# Fitting a nanobody to a GIY-YIG domain

A protein surface made of strands, helices and loops poses a mixed chemical problem. A binder must cover its nonpolar side chains while giving its backbone and charged groups new partners for the water they lose. Here the surface belongs to a GIY-YIG domain-containing protein from the Bacteroidota/Chlorobiota group, and the binder is a nanobody.

Target sequence: MPKLTSYSVYMLSNVHRSVFYVGVTSDLMRRIWQHKSGEGGKFTSSYKCHLLLYYEAYAHISRAIEREKNLKNWHREWKINLIKQENPEMKDLAADWYN

Starting nanobody: EVQLQASGGGFVQPGGSLRLSCAASGYTLSNFTIGWFRQAPGKEREFVSAIGPGNSGYTYYADSVKGRFTISRDNSKNTVYLQMNSLRAEDTATYYCAPGATPSGRALADGEDYWGQGTQVTVSS

Modelled complex:
Amino acid sequence: MPKLTSYSVYMLSNVHRSVFYVGVTSDLMRRIWQHKSGEGGKFTSSYKCHLLLYYEAYAHISRAIEREKNLKNWHREWKINLIKQENPEMKDLAADWYN
Amino acid sequence: EVQLQASGGGFVQPGGSLRLSCAASGYTLSNFTIGWFRQAPGKEREFVSAIGPGNSGYTYYADSVKGRFTISRDNSKNTVYLQMNSLRAEDTATYYCAPGATPSGRALADGEDYWGQGTQVTVSS
Repeated sequence: MPKLTSYSVYMLSNVHRSVFYVGVTSDLMRRIWQHKSGEGGKFTSSYKCHLLLYYEAYAHISRAIEREKNLKNWHREWKINLIKQENPEMKDLAADWYN
Repeated sequence: EVQLQASGGGFVQPGGSLRLSCAASGYTLSNFTIGWFRQAPGKEREFVSAIGPGNSGYTYYADSVKGRFTISRDNSKNTVYLQMNSLRAEDTATYYCAPGATPSGRALADGEDYWGQGTQVTVSS
């Protein structure tokens, strides 16, 4: 069967952009919905990290996992700089996905 | 294996217009950032435009096409479109649609096998 797959590394934040979360998923829209619905896990529910600020997709899961581990270890300032390269206003990229 | 199928190319005079379509069966395109890319003979593939997931996706354009091309999606038809106006000779290329890797629609770094056959656009007088 034809296969259209991608694996995304993504960054979430709270509304104040003071707490960041890095994750990886094979289904970005479903996973972000889970986070916004409070079903994404204890950390993002507790800290209200529901804004999608950044994502990168890969064809192969090993590449995505490696990138996720790398980004989790980055300093906050480095994460912000990466986000701003694609999303200078640090807006919620998923604000209108589910309307 | 599903590939995004680009269609709607053709032969057109400078200043003309074409609308390209990007479709896939068995998958919901609104779940993906979808990008348009093009490759002329002897040149590397380049980014043209991208549209984000969802009902109201954000859009991005290469500087060379901004103001002339418009990307859109129709989720009821599971299709992404590229409306190309004011076509120029340098727009001549094979056009492909593919999943975008980043919010601005860069191609997947490791996704060389996702490219389908594309659709030819030829702009000549």

All structures and binding outcomes here are computational predictions, not measurements. Each step alters the working design, meaning the best so far. Substitutions are always in the binder, and numbering runs sequentially along each chain, without an antibody scheme.

## CDR3 on the target's strand and helix

The first step is P103W, in CDR3, where the proline rests against target Y55, E86 and L93. Predicted affinity falls, and the proline stays. No reliable bound arrangement emerges, so one can only infer that the indole is too large or that the loop needs proline's rigidity.

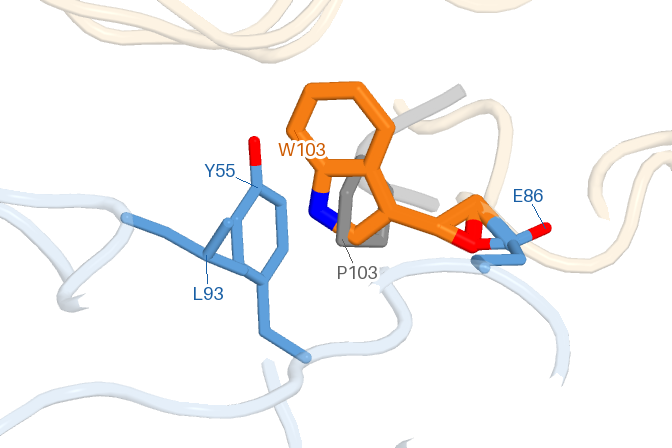
P103W beside target Y55, E86 and L93, with the old side chain gray, the new one orange and target residues blue. Here and below, any dashes link polar atoms that lie close in one sampled model; the text counts only contacts that most of the models share.

The next step pairs S56N in CDR2 with L108F in CDR3. The serine grazes target D96, and the leucine lies on target A57 and Y58. The modelled interface improves greatly, and both substitutions enter the working design. N56 now packs against target D96, while F108 adds target S6 and A59 to the leucine's partners, plausibly because a flat ring covers more surface. Binder N55 also gains a backbone hydrogen bond with target W97, although contacts from binder D110 to target R63 and binder Y114 to target A59 lapse.

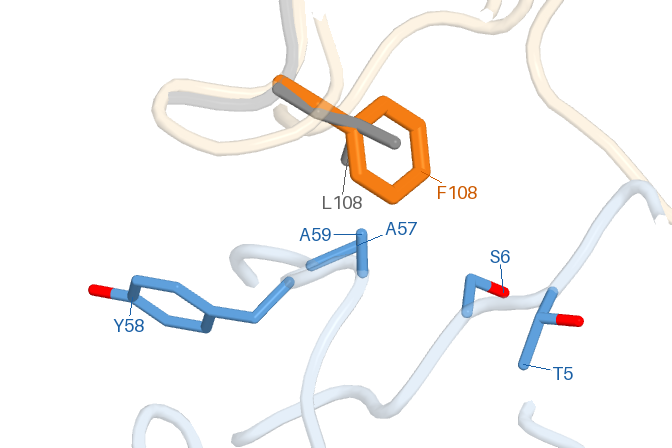
L108F with target T5, S6, A57, Y58 and A59.

## The N-terminal segment and the neighbouring strand

Y27K replaces a CDR1 tyrosine that leans on target L4. This variant is expected to be a much weaker binder and is set aside. The lysine finds no lasting partner, and binder Y114 loses its contact with target L4 and its hydrogen bond to the target T5 backbone. New framework contacts with target M1 and L4 apparently do not compensate. The tyrosine may help position this whole end of the target.

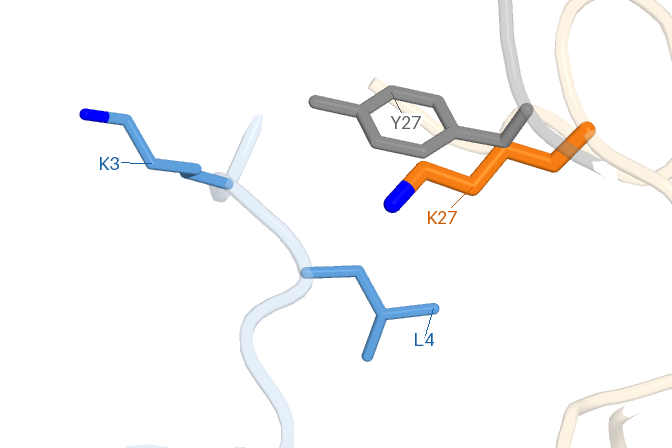
Y27K near target K3 and L4.

F108L restores leucine where the ring spans target S6, A57, Y58 and A59, leaving binder N56 in place. Predicted affinity falls, so F108 is retained. Leucine reaches only target A57 and Y58. Because this substitution is made alone, it supports the inference that the ring's wider coverage supplies part of the earlier gain.

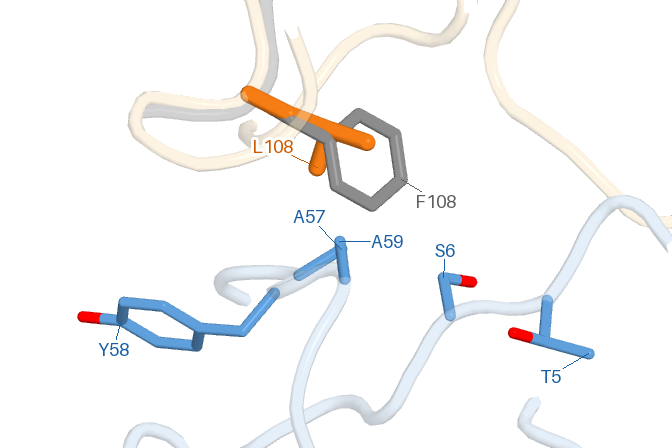
F108L against target T5, S6, A57, Y58 and A59.

Y58T and A101L come together. Binder Y58, in CDR2, packs against target K91 and L93, while A101, in CDR3, touches target A57 and pairs with its backbone. The modelled interface deteriorates sharply, and neither is kept. L101 preserves the pairing and reaches target T5, but T58 has no stable contact, and binder D110 and Y114 lose hydrogen bonds to the target backbone. Lost aromatic packing, crowding at the strand, or both could be responsible.

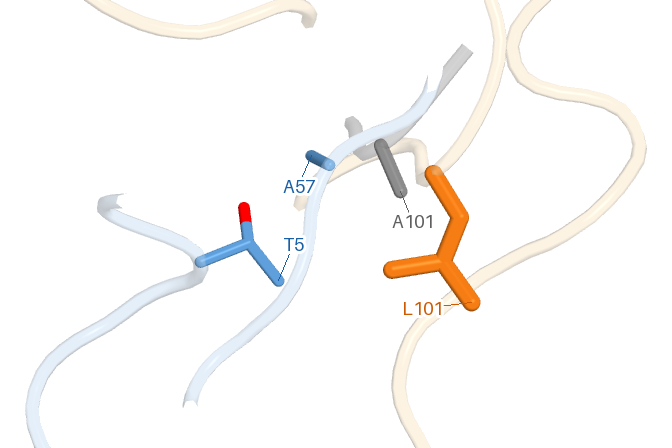
A101L with target T5 and A57.

## CDR2 and the flanks of CDR3

G52N adds a side chain at a CDR2 glycine that has no persistent contact with the target. Predicted affinity rises, and N52 joins the working design. The asparagine only brushes target Y55 and W97, while elsewhere binder V2 meets target L4 and binder Y114 regains target A59. These light contacts do not clearly explain the gain; one possibility is that replacing glycine steadies the loop.

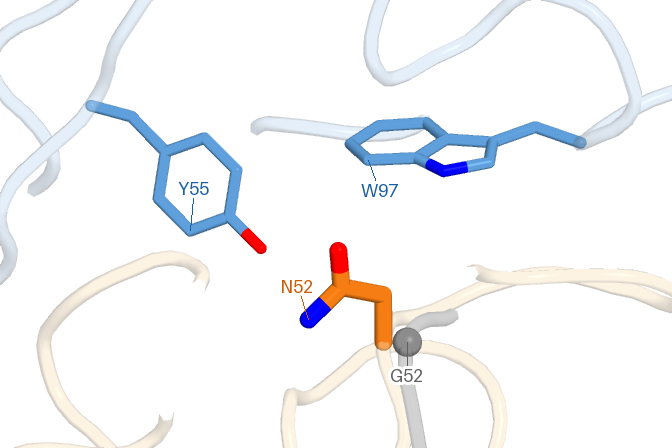
G52N beside target Y55 and W97.

S30G and Y114P alter a CDR1 serine that skims target M29 and a CDR3 tyrosine that lies against target L4 and A59 and hydrogen-bonds to the backbone and side chain of target T5. A large fall in predicted affinity rules the pair out. G30 still skims target M29, but P114 keeps none of the tyrosine's contacts, and the bond from binder N55 to target W97 disappears. The proline is the likelier cause, though it is not tested alone.

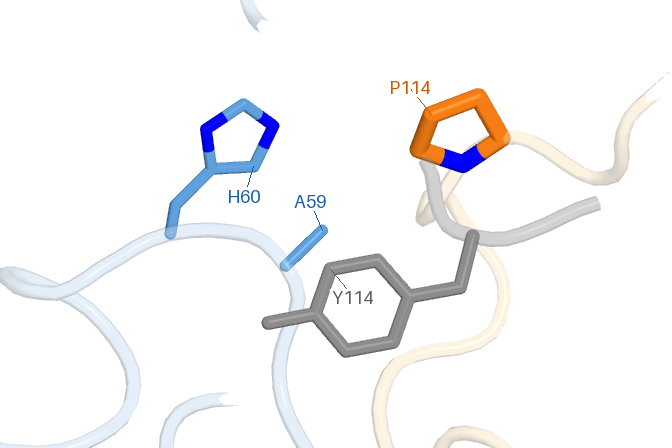
Y114P with target A59 and H60, the old binder superimposed on the new pose.

The following step combines N56G, at the contact with target D96, and A101L, at the pairing with target A57. The result is expected to be a far weaker binder and is dropped. G56 makes a backbone hydrogen bond with target D96, and L101 keeps its bond to target A57 but no longer packs there. Binder N55 loses its bond to target W97, and binder F108 leaves target S6. Despite new contacts with target Y54 and D92, both loops seem less well seated.

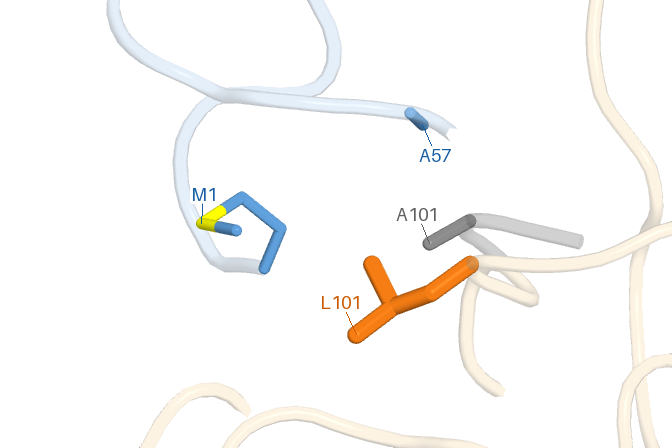
A101L with target M1 and A57.

P53W is tried with F108V. The CDR2 proline sits against target M29 and W97, its backbone hydrogen-bonded to the latter, and the phenylalanine covers target S6 and A57 through A59. The modelled interface deteriorates markedly, leaving the working design unchanged. W53 touches target L28, M29 and W97 but lacks the hydrogen bond, and V108 makes no sustained contact. Valine is probably too short, consistent with the leucine result, although the tryptophan may also carry a cost.

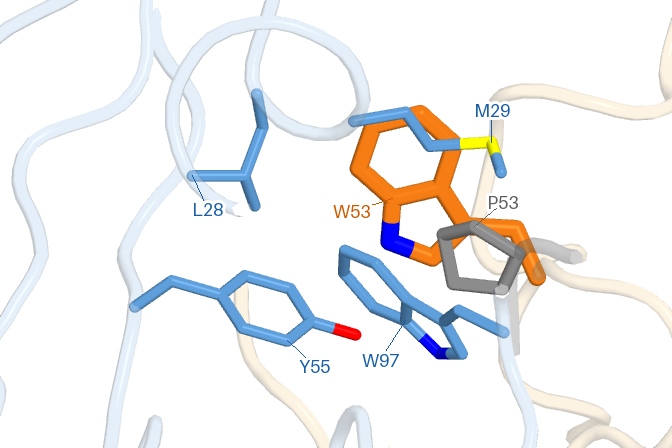
P53W among target L28, M29, Y55 and W97.

G57Q changes a CDR2 glycine with no regular partner, and Y114A trims the tyrosine that engages target L4, T5 and A59. Predicted affinity falls steeply, and the pair is discarded. Q57 remains unengaged, while A114 only grazes target A59 and forms no bonds to target T5. Together with Y114P, this suggests that the tyrosine's ring and hydrogen bonding matter, though a second substitution again clouds the comparison.

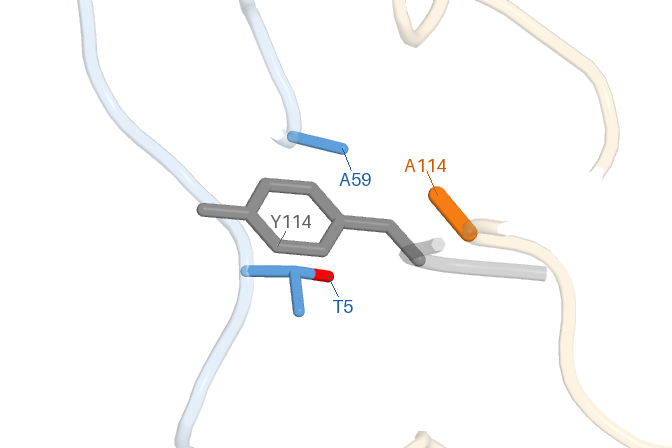
Y114A with target T5 and A59, the old binder overlaid on the new pose.

## Along CDR3

A109V and G111P flank binder D110, replacing small residues that lightly touch target R63 and A59, respectively. The variant is expected to be a much weaker binder and is not carried forward. Its placement is too uncertain for contacts to be read. A branched side chain and a rigid proline may distort the turn that presents D110 to target A59 and H60.

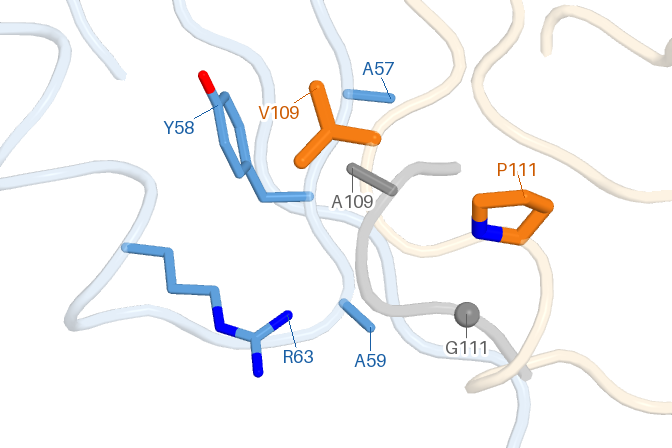
A109V and G111P near target A57, Y58, A59 and R63.

N56G and T102G remove the asparagine resting on target D96 and a threonine that packs against target E56 and E86 and hydrogen-bonds to the latter. Predicted affinity falls a long way, so both side chains stay. No dependable complex is obtained. The glycines probably sacrifice contacts while making their loops more costly to order.

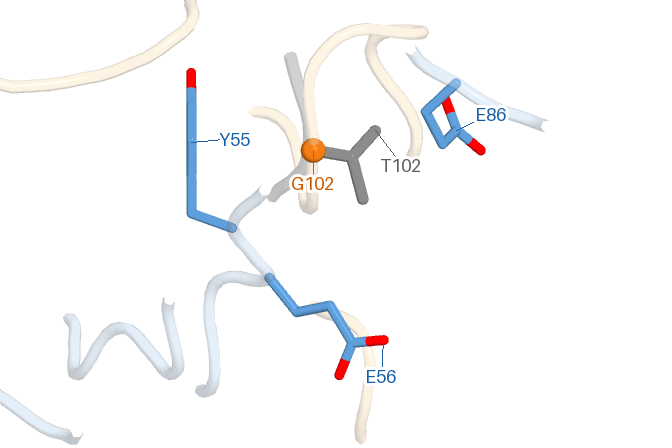
T102G with target Y55, E56 and E86.

N56S and A101S place serines at the contacts with target D96 and A57. The modelled interface deteriorates severely, and the step is rejected. S56 hydrogen-bonds to the backbone of target D96, but binder N55 loses its bond to target W97. S101 keeps the backbone pairing with target A57 without alanine's packing. A hydroxyl may suit that spot less well than a plain methyl group, but the two effects cannot be separated.

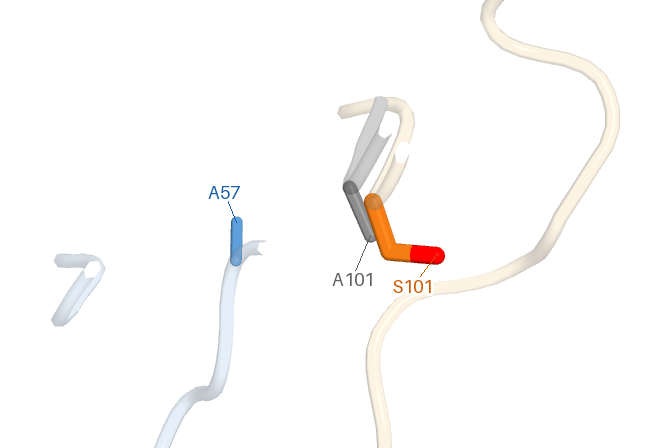
A101S opposite target A57.

## CDR1 and the strand pairing

Y27F removes just the hydroxyl from the tyrosine lying on target L4. Predicted affinity falls sharply, and tyrosine is kept. The ring still meets target L4, yet binder N31 leaves target M29, binder T102 leaves target E56, and binder Y114 loses a hydrogen bond to target T5. Direct contacts at position 27 do not explain this. Since lysine also disturbs Y114, the intact tyrosine may organize its surroundings.

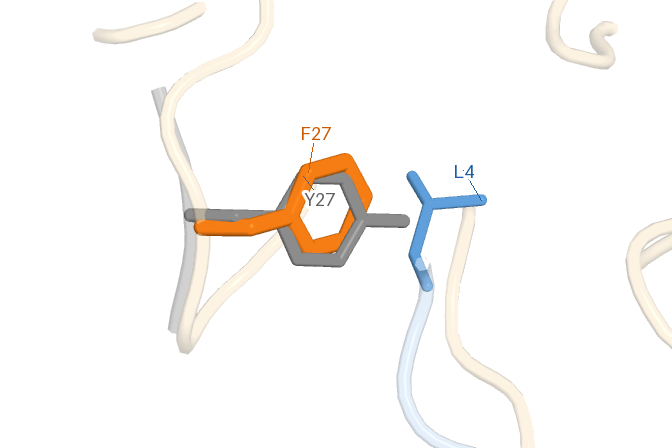
Y27F against target L4.

T33Y and A101G replace a CDR1 threonine hydrogen-bonded to target Y55 and the alanine paired with target A57. A far weaker binder is expected, and neither substitution is adopted. The modelled complex is unreliable, but the larger ring might crowd target Y55, and glycine might loosen the strand pairing.

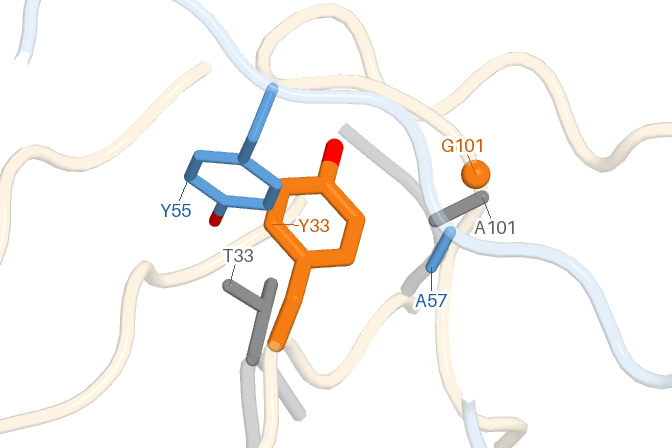
A101G and T33Y with target Y55 and A57.

T102I and G111S change the threonine that meets target E56 and E86 and the glycine that brushes target A59. Predicted affinity falls heavily, and the working design stands. With no trustworthy pose, the cause is uncertain: isoleucine lacks a hydroxyl to offer target E86, and serine may fit the turn poorly.

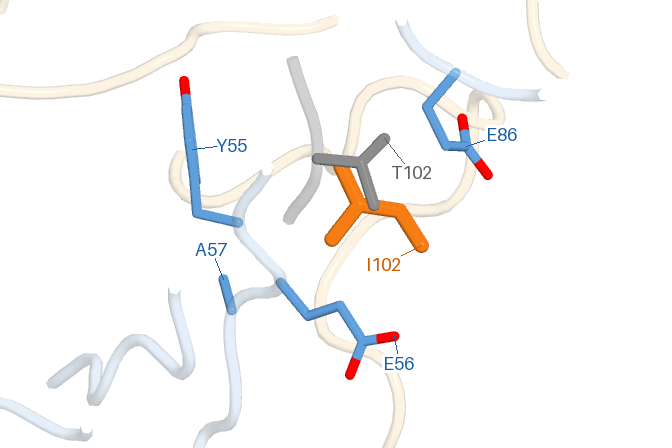
T102I beside target Y55, E56, A57 and E86.

## The whole interface

The best design carries G52N, S56N and L108F. Its interface is modelled with confidence, and it is expected to be a much stronger binder than the starting nanobody.

Final nanobody: EVQLQASGGGFVQPGGSLRLSCAASGYTLSNFTIGWFRQAPGKEREFVSAINPGNNGYTYYADSVKGRFTISRDNSKNTVYLQMNSLRAEDTATYYCAPGATPSGRAFADGEDYWGQGTQVTVSS

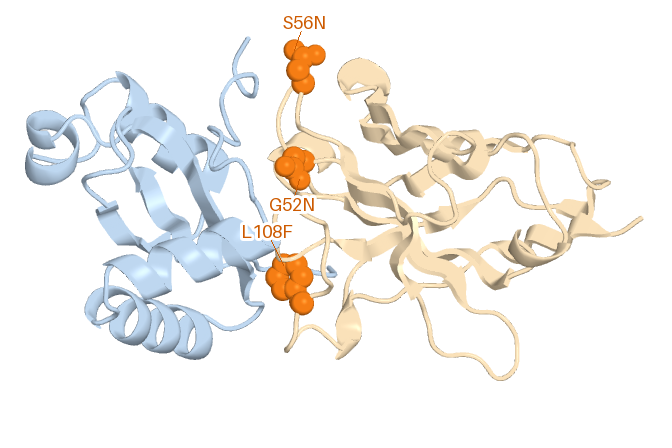
The final complex, with the target pale blue, the binder pale orange and side chains that differ from the start as orange spheres.

The predictions favor a CDR3 that meets the target's strand and helix with compact residues. Binder A101 pairs with the backbone of target A57, binder P103 fits against target Y55, E86 and L93, and binder T102 and S104 hydrogen-bond to target E86. Further along, they favor a broad ring at 108 over target S6 and A57 through A59, and a tyrosine at 114 for target L4 and T5. Between these, binder D110 hydrogen-bonds to target A59 and H60, though, like S104, it is never varied.

In the other loops, the preferred binder keeps a complete tyrosine at 27, threonine at 33, proline at 53 against target M29 and W97, asparagines at 52 and 56, and tyrosine at 58 against target K91 and L93.

Single substitutions argue against lysine or phenylalanine at 27, tryptophan at 103 and leucine at 108. On the less direct evidence of paired substitutions, the predictions also disfavor replacing A101, removing the hydroxyl at 102 or the rings at 58 and 114, and enlarging the small residues on either side of D110.